Editing a Minibinder Against an Actinomycete Monooxygenase

The starting design was a 93-residue minibinder that rested one helix and one strand against a largely helical face of its target, a monooxygenase from Actinomycetes. Every structure and outcome described here was computed, and none was measured experimentally.

Target sequence: MTLLQVNYERALPHDDEEQATALRHAAQAISGLPGLIWKIWLYDDDAHVAGGLYLFDSEANARRWGDGPMETALGSHPGIGRIDKRYFAVDAELSAVTGAQPTLAPAPLAARSGGS

Starting design: MKARYFKFSKLSEELRKEFKKYGYEKYAYFESPDYGTIEVSVSDDHVVVLTKKAILVFDREDLDEEEILFVLMLYYGPEDAKKILELILKLLD

Predicted starting complex, target first:
């Protein structure tokens, strides 16, 4: 499991109408990414920062998105400034202790049931 | 791959002059219910998608079909994005 953390400068507030249309298109397309388990969308309008946390089933799938279409799309818009992205391995044991399951997607639990 | 999107209402004079320098060797267009006439053109250095309100430019260096499609979907939605990509691929062929 790989978490992709993305933060970027964004001039417009989260509820700008034209931006919201583009973000809905992005969400639809992102929902179909290979290996994506979920994305949490983030913003802080006072700081002019937006971003997201993506959980992928593998580093390869996370990097296919984060080093490719994501950077191209974010870099294409003049209202988007500096992009900070980081890839993290997920500590499944510690995450389960704090309420996150070792498998965060609908997968055969019998094949991956090992609890910590 | 590199892409740039600009609304004409927000272009500076310097950027307007820069975009007028793009040469068009091949082009195609279609009518979109949402965006009006969408023109796609290709030069040696760029792929350009032009509408009444905006210009989207892809650098031809390191073109990637998956990246092009996602950027197109972002700005024009999935239906128009597929048509635009189809025209881009035909013009590059």
């Amino acid at each position: 499991m790989t978490l992709l953390q993305v933060n970027y400068e964004r001039a417009l507030p989260h509820d700008d109408e034209e931006q919201a249309t583009a973000l809905r298109h992005a969400a639809q397309a992102i929902s179909g990414l290979p290996g994506l388990i979920w994305k949490i969308w983030l913003y802080d309008d006072d700081a002019h920062v937006a971003g997201g946390l993506y959980l992928f089933d593998s580093e390869a799938n996370a990097r296919r998105w984060g080093d490719g279409p994501m950077e191209t799309a974010l870099g294409s818009h003049p209202g988007i400034g500096r992009i900070d992205k980081r890839y993290f391995a997920v500590d499944a044991e510690l995450s389960a202790v704090t309420g996150a399951q070792p498998t965060l997607a609908p997968a055969p639990l019998a094949a991956r049931s090992g609890g910590s | 791959m590199k892409a740039r999107y600009f609304k004409f209402s927000k272009l500076s004079e310097e950027l307007r002059k820069e975009f007028k320098k793009y040469g068009y060797e091949k082009y195609a267009y279609f009518e979109s219910p949402d965006y009006g006439t969408i023109e796609v053109s290709v030069s040696d250095d760029h792929v350009v998608v032009l509408t009444k309100k905006a210009i989207l430019v892809f650098d031809r260096e390191d073109l990637d079909e998956e990246e092009i499609l996602f950027v197109l979907m972002l700005y024009y939605g999935p239906e128009d994005a597929k048509k635009i990509l189809e025209l881009i691929l035909k013009l590059l062929d």

On the binder's second helix, Phe70 lay among the target's Ala26, Ala29, Ile30, Trp65, Pro69 and Ala73. Binder residues Glu66, Glu67 and Val71 followed the target helix that runs through Arg64 and Thr72, while Met73 and Leu74 faced the one bearing His25. The binder's Tyr75 and first strand met the target around Ser76, and its Lys7 reached target Glu18. Each candidate was made from the best design so far, the incumbent, and compared with it.

The first candidate had asparagine in place of Tyr75, on the binder's second helix. Predicted binding was greatly reduced. The tyrosine had hydrogen-bonded to target Ser76 and leaned against His77, whereas the candidate could not be placed on the target with confidence. Asparagine can form hydrogen bonds too, but it probably lacked the necessary reach and the ring's packing surface.

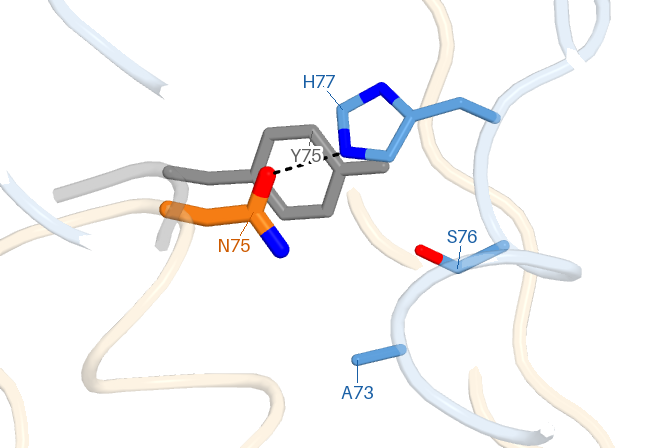
Asparagine (new side chain, orange) in place of Tyr75 (old, gray), with target residues Ala73, Ser76 and His77 in blue. Here and below, any dashes link polar atoms that lie close in one sampled model; the text follows the consensus of the predictions, so the two can differ.

Tyrosine in place of Glu66, earlier in the same helix, gave weaker predicted binding. The glutamate had formed a salt bridge with target Arg64, and the tyrosine rested on Pro69 instead. Contact between the rings apparently did not repay the loss of a pair of opposite charges.

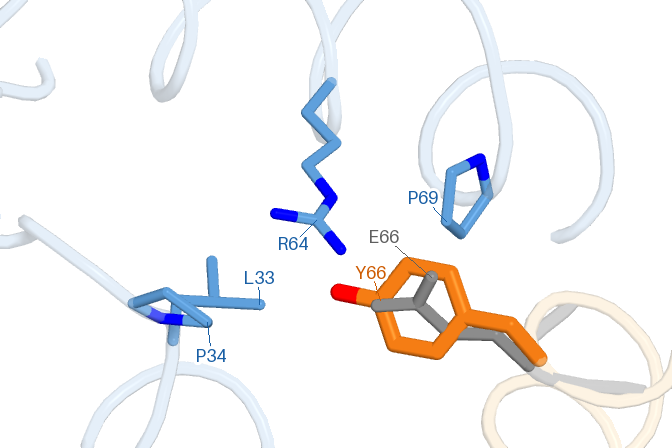
Tyrosine in place of Glu66, with target Leu33, Pro34, Arg64 and Pro69.

Another candidate combined arginine in place of Lys7 with isoleucine in place of Glu67, and predicted binding was reduced. The arginine kept a positive charge on the first strand, yet only lay against target Glu18, where lysine had made a salt bridge. The isoleucine preserved the glutamate's packing on target Gly68 and Pro69 and touched Thr72, but could not hydrogen-bond to it. Either edit might have been responsible.

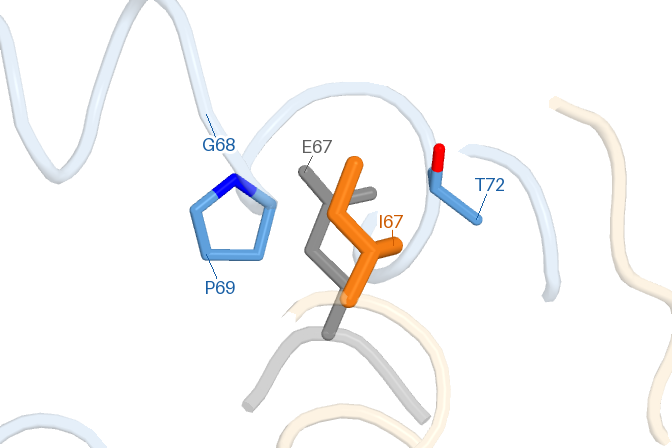
Isoleucine in place of Glu67, with target Gly68, Pro69 and Thr72.

With methionine in place of Leu74, predicted binding was improved. Like the leucine, it packed against target Ala22 and made a backbone hydrogen bond to His25, but it also reached Ala73. The longer, unbranched chain seemed better able to span the nonpolar space between the two target helices. This candidate became the incumbent.

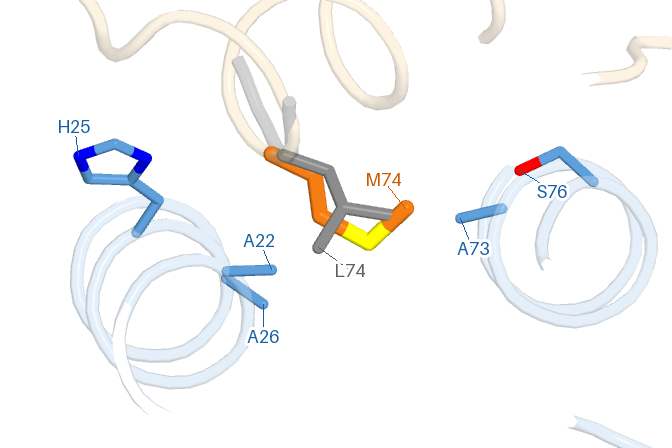
Methionine in place of Leu74, with target Ala22, His25, Ala26, Ala73 and Ser76.

Serine in place of Glu67 made predicted binding stronger. The serine sat against target Pro69 and Thr72, giving up the glutamate's contact with Gly68 and its hydrogen bond to Thr72. Those losses did not explain the gain, although a small, neutral residue may have fitted more easily where the helices approached each other. Ser67 joined Met74 in the incumbent.

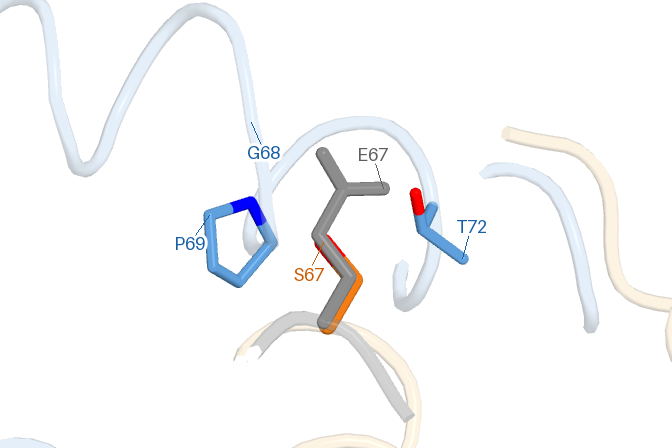
Serine in place of Glu67, with target Gly68, Pro69 and Thr72.

Tyrosine in place of His46, on the binder's fourth strand, left predicted binding essentially unchanged. Neither ring made lasting contact with the target, and the histidine was retained.

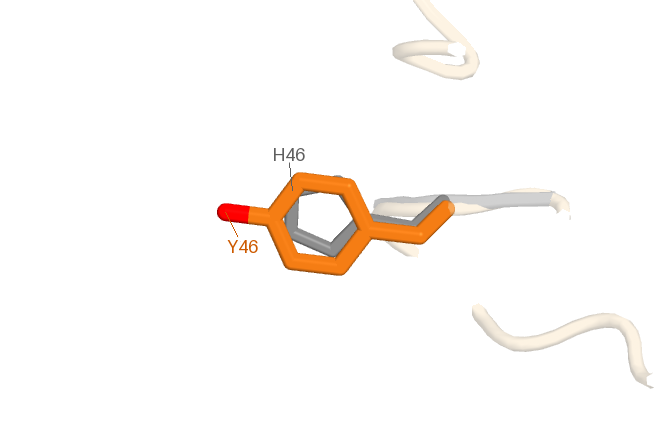
Tyrosine in place of His46, with no target residue near enough to show.

The next candidate carried histidine in place of Tyr5 and isoleucine in place of Val71. Its predicted binding was much weaker, and the modelled arrangement became uncertain. Tyr5 had shared a backbone-to-backbone hydrogen bond with target Ser76, and Val71 had fitted against Thr72 and Ala73. Isoleucine's extra carbon might have crowded the helix contact, or histidine might have unsettled the strand, but the two effects could not be separated.

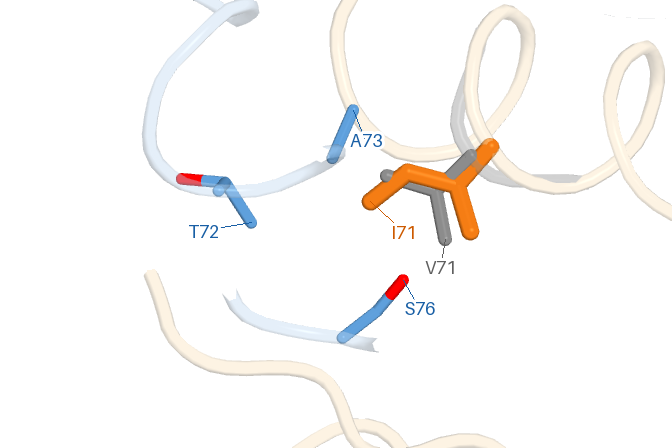
Isoleucine in place of Val71, with target Thr72, Ala73 and Ser76.

Histidine in place of Arg4, together with asparagine in place of Ser67, reduced predicted binding sharply. Position 4, on the first strand, only grazed target Ser76 before and after. The asparagine stayed on target Pro69 and exchanged serine's packing on Thr72 for a hydrogen bond, while the binder's Met1 gained packing on that threonine. Nothing in these contacts accounted for so large a decline, and the new hydrogen bond did not prevent it.

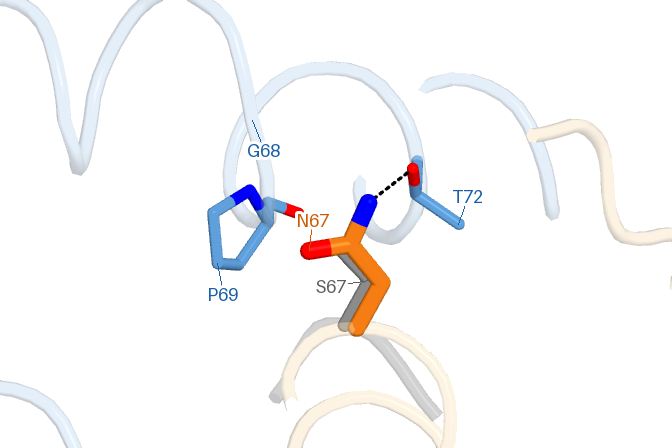
Asparagine in place of Ser67, accompanying histidine at position 4, with target Gly68, Pro69 and Thr72.

When glutamine in place of Arg4 was paired with asparagine in place of Ser67, predicted binding was again far weaker. The glutamine merely brushed target Ser76. This time the asparagine lay on target Gly68 and Pro69 and lost Thr72, against which the binder's Met1 again packed. An awkward fit of the shared asparagine was a plausible cause, but both candidates had also lost Arg4, so the case remained open.

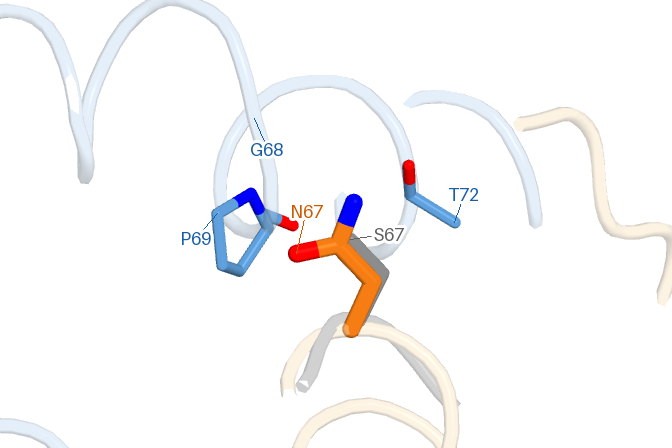
Asparagine in place of Ser67, accompanying glutamine at position 4, with target Gly68, Pro69 and Thr72.

Predicted binding was about the same with asparagine in place of Asp64. The edit removed a negative charge from a binder loop, where neither residue engaged the target consistently. The incumbent stood.

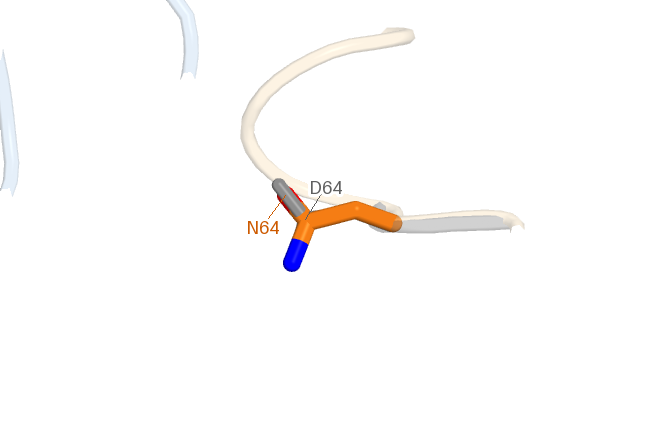
Asparagine in place of Asp64, with no target residue close by.

Glutamine in place of Glu66 and leucine in place of Phe70 together brought a large reduction in predicted binding, and no reliable pose emerged. In the incumbent, Glu66 had paired with target Arg64 and touched Pro69, while Phe70 had occupied the hydrophobic patch around Ile30 and Trp65. Glutamine lacks the charge for a salt bridge, and leucine offers less surface than a phenyl ring. Both losses could have contributed.

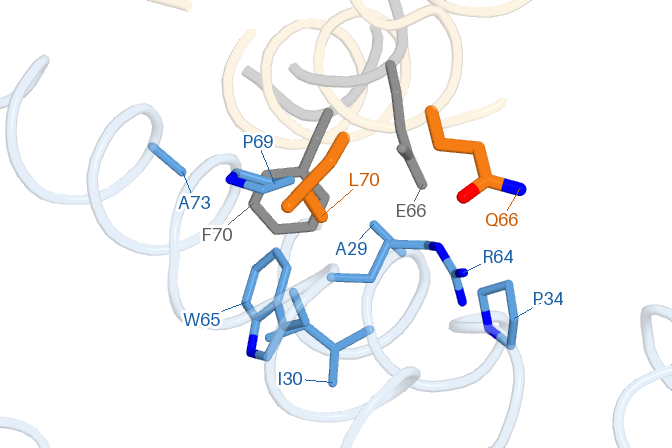
Leucine in place of Phe70 and glutamine in place of Glu66, with target residues including Ile30, Arg64, Trp65 and Pro69.

A candidate with glutamate in place of Ala3 had much weaker predicted binding. The alanine, on the first strand, had made only glancing contact with target Thr72, Gly75 and Ser76, yet the candidate found no dependable position on the target. A long, charged side chain was probably hard to accommodate so near that surface. Light contact evidently did not mean that a position was free to vary.

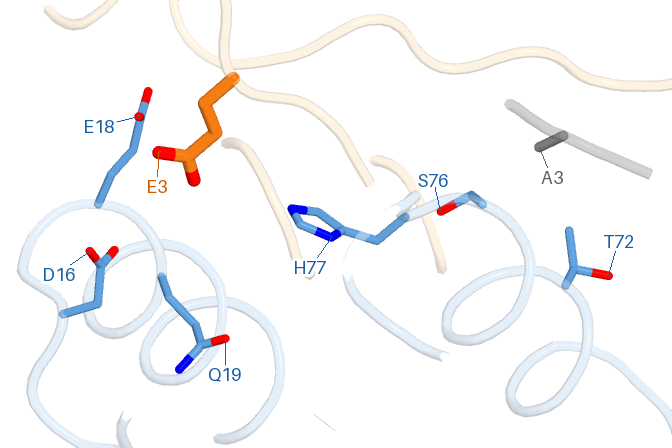
Glutamate in place of Ala3, overlaid on the incumbent's pose, with target residues including Glu18, Thr72, Ser76 and His77.

Tyrosine in place of Arg4, combined with phenylalanine in place of Tyr5, made no appreciable difference to predicted binding. Position 4 still skimmed target Ser76, and Phe5 kept the hydrogen bond to it, as a bond made by the backbone needs no tyrosine hydroxyl. Arg4 was thus replaceable in this setting, which added to the suspicion that Asn67 had caused the earlier declines. Neither edit was kept.

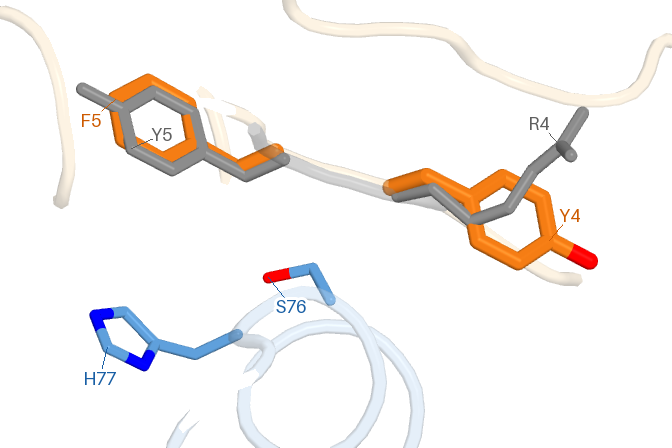
Phenylalanine in place of Tyr5 and tyrosine in place of Arg4, with target Ser76 and His77.

Threonine in place of Gly77, in the loop after the binder's second helix, weakened predicted binding. The glycine's faint contact with target His25 disappeared, and the effects spread. Binder residues Ser67, Phe70 and Met74 lost their packing on target Thr72, Ala26 and Ala22, respectively. Meanwhile the binder's Met1 gained packing on Thr72, and its Tyr75 gained contact with Ala22 and a hydrogen bond to the backbone of His77. Glycine permits turns that a branched residue resists, so the threonine may have shifted the helix out of its preferred seat.

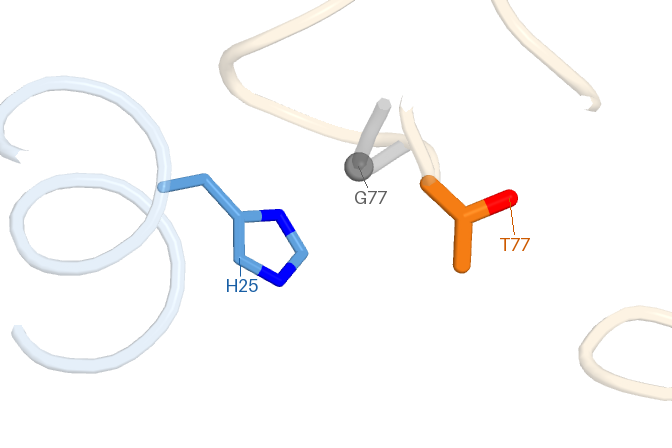
Threonine in place of Gly77, with target His25.

Leucine in place of Lys7 was then tested with lysine in place of Met73, and predicted binding was improved. Leu7 packed against target Glu18, replacing the salt bridge. Lys73 only grazed target His25 and Ala29, where methionine had made a backbone hydrogen bond to the former and packed on the latter. Elsewhere, the binder's Lys10 formed a salt bridge with target Asp16, and its Tyr75 settled against Ala22. These new contacts may have outweighed the losses, although neither edit could be credited alone. Both entered the incumbent.

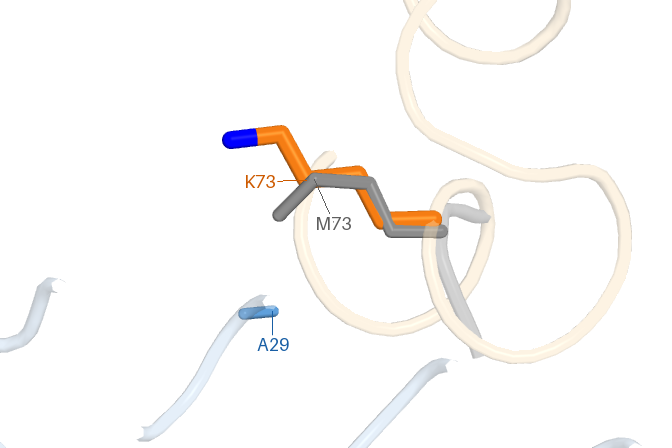
Lysine in place of Met73, with target Ala29.

With leucine in place of Glu39, predicted binding was effectively unchanged. This position on the third strand had no persistent target contact in either form. The binder's Tyr5 picked up a contact with target Pro78, to no evident benefit, and the edit was set aside.

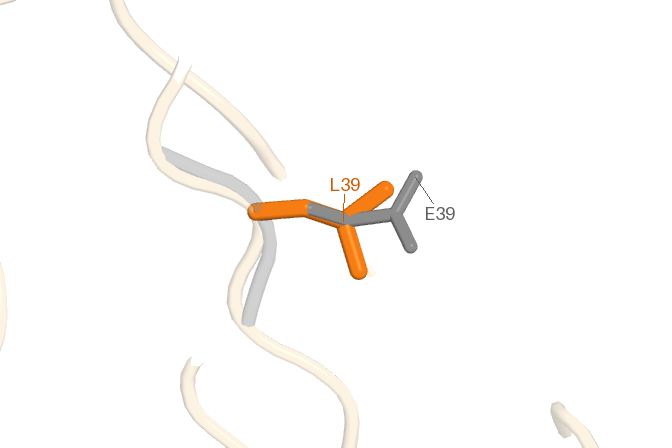
Leucine in place of Glu39, with no target residue within drawing range.

Isoleucine in place of the binder's Pro78 neither improved nor reduced predicted binding noticeably. Both residues, in the third helix, stayed clear of any steady contact with the target, and the proline remained.

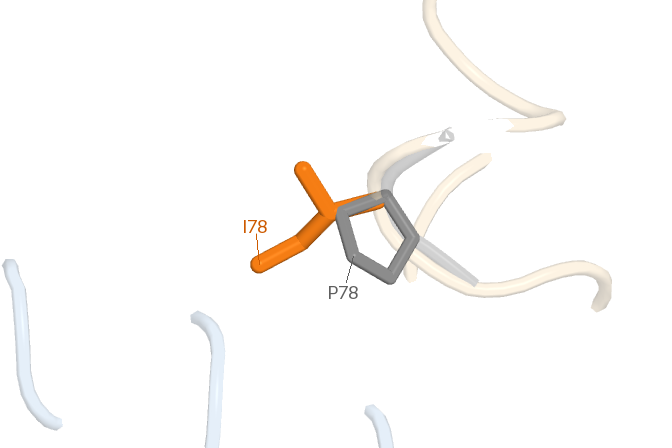
Isoleucine in place of the binder's Pro78, with no target residue nearby.

Methionine in place of Phe70, along with serine in place of Val71, left predicted binding far weaker and the pose unresolved. The phenyl ring had covered the target patch around Ile30 and Trp65, and the valine had packed on Thr72 and Ala73. A flexible chain and a small polar group probably matched this surface poorly, though their separate costs were unknown.

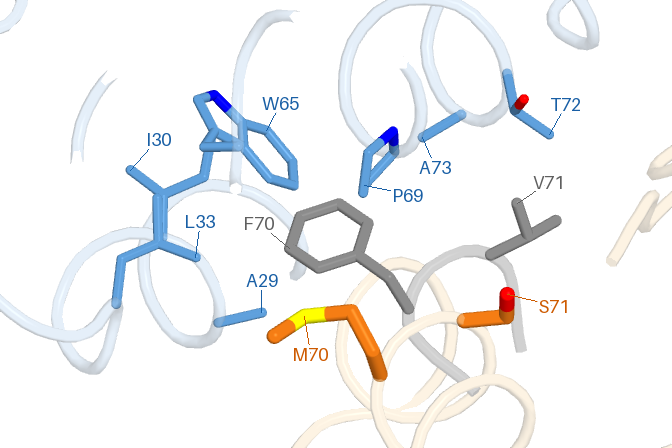
Methionine in place of Phe70 and serine in place of Val71, with target residues including Ile30, Trp65, Thr72 and Ala73.

The best design overall therefore carried Leu7, Ser67, Lys73 and Met74. Its predicted binding was much stronger than that of the starting design, and its interface was modelled with confidence.

Final design: MKARYFLFSKLSEELRKEFKKYGYEKYAYFESPDYGTIEVSVSDDHVVVLTKKAILVFDREDLDEESILFVLKMYYGPEDAKKILELILKLLD

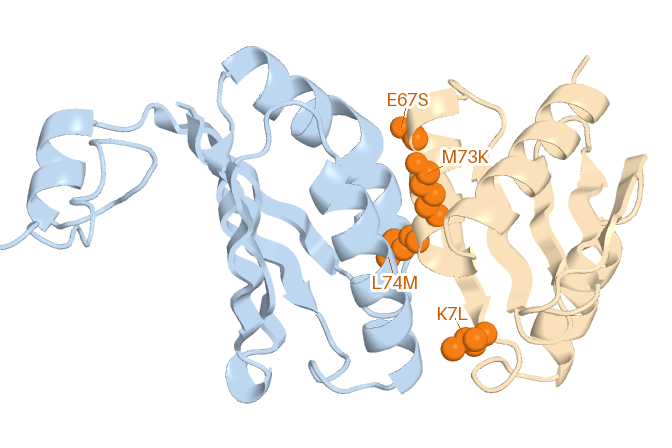
The final complex, with the target in pale blue, the binder in pale orange and the side chains that differ from the start as orange spheres.

Taken together, the predictions favored a binder helix with a closely fitted hydrophobic center. Phenylalanine at position 70 covered the target patch around Ile30 and Trp65, and valine at 71 met Thr72 and Ala73, although these two were only ever edited alongside another residue. Methionine at 74 spanned target Ala22 and Ala73, and tyrosine at 75 offered both a ring to Ala22 and hydrogen bonding to Ser76 and His77. Farther back along the helix, the predictions preferred glutamate at 66, opposite target Arg64, and a small serine at 67, against Pro69 and Thr72. At the edge, position 5 held target Ser76 through its backbone with either tyrosine or phenylalanine, and Leu7 and Lys73 were favored as a pair, accompanied by a salt bridge from binder Lys10 to target Asp16.

The predictions argued against a large, charged residue at binder position 3, a short polar one at 75, loss of the acid at 66 and a branched replacement for the glycine at 77. Less certainly, they disfavored asparagine at 67 and departures from Phe70 and Val71. The edits tried away from the target, at binder positions 39, 46, 64 and 78, offered no predicted advantage.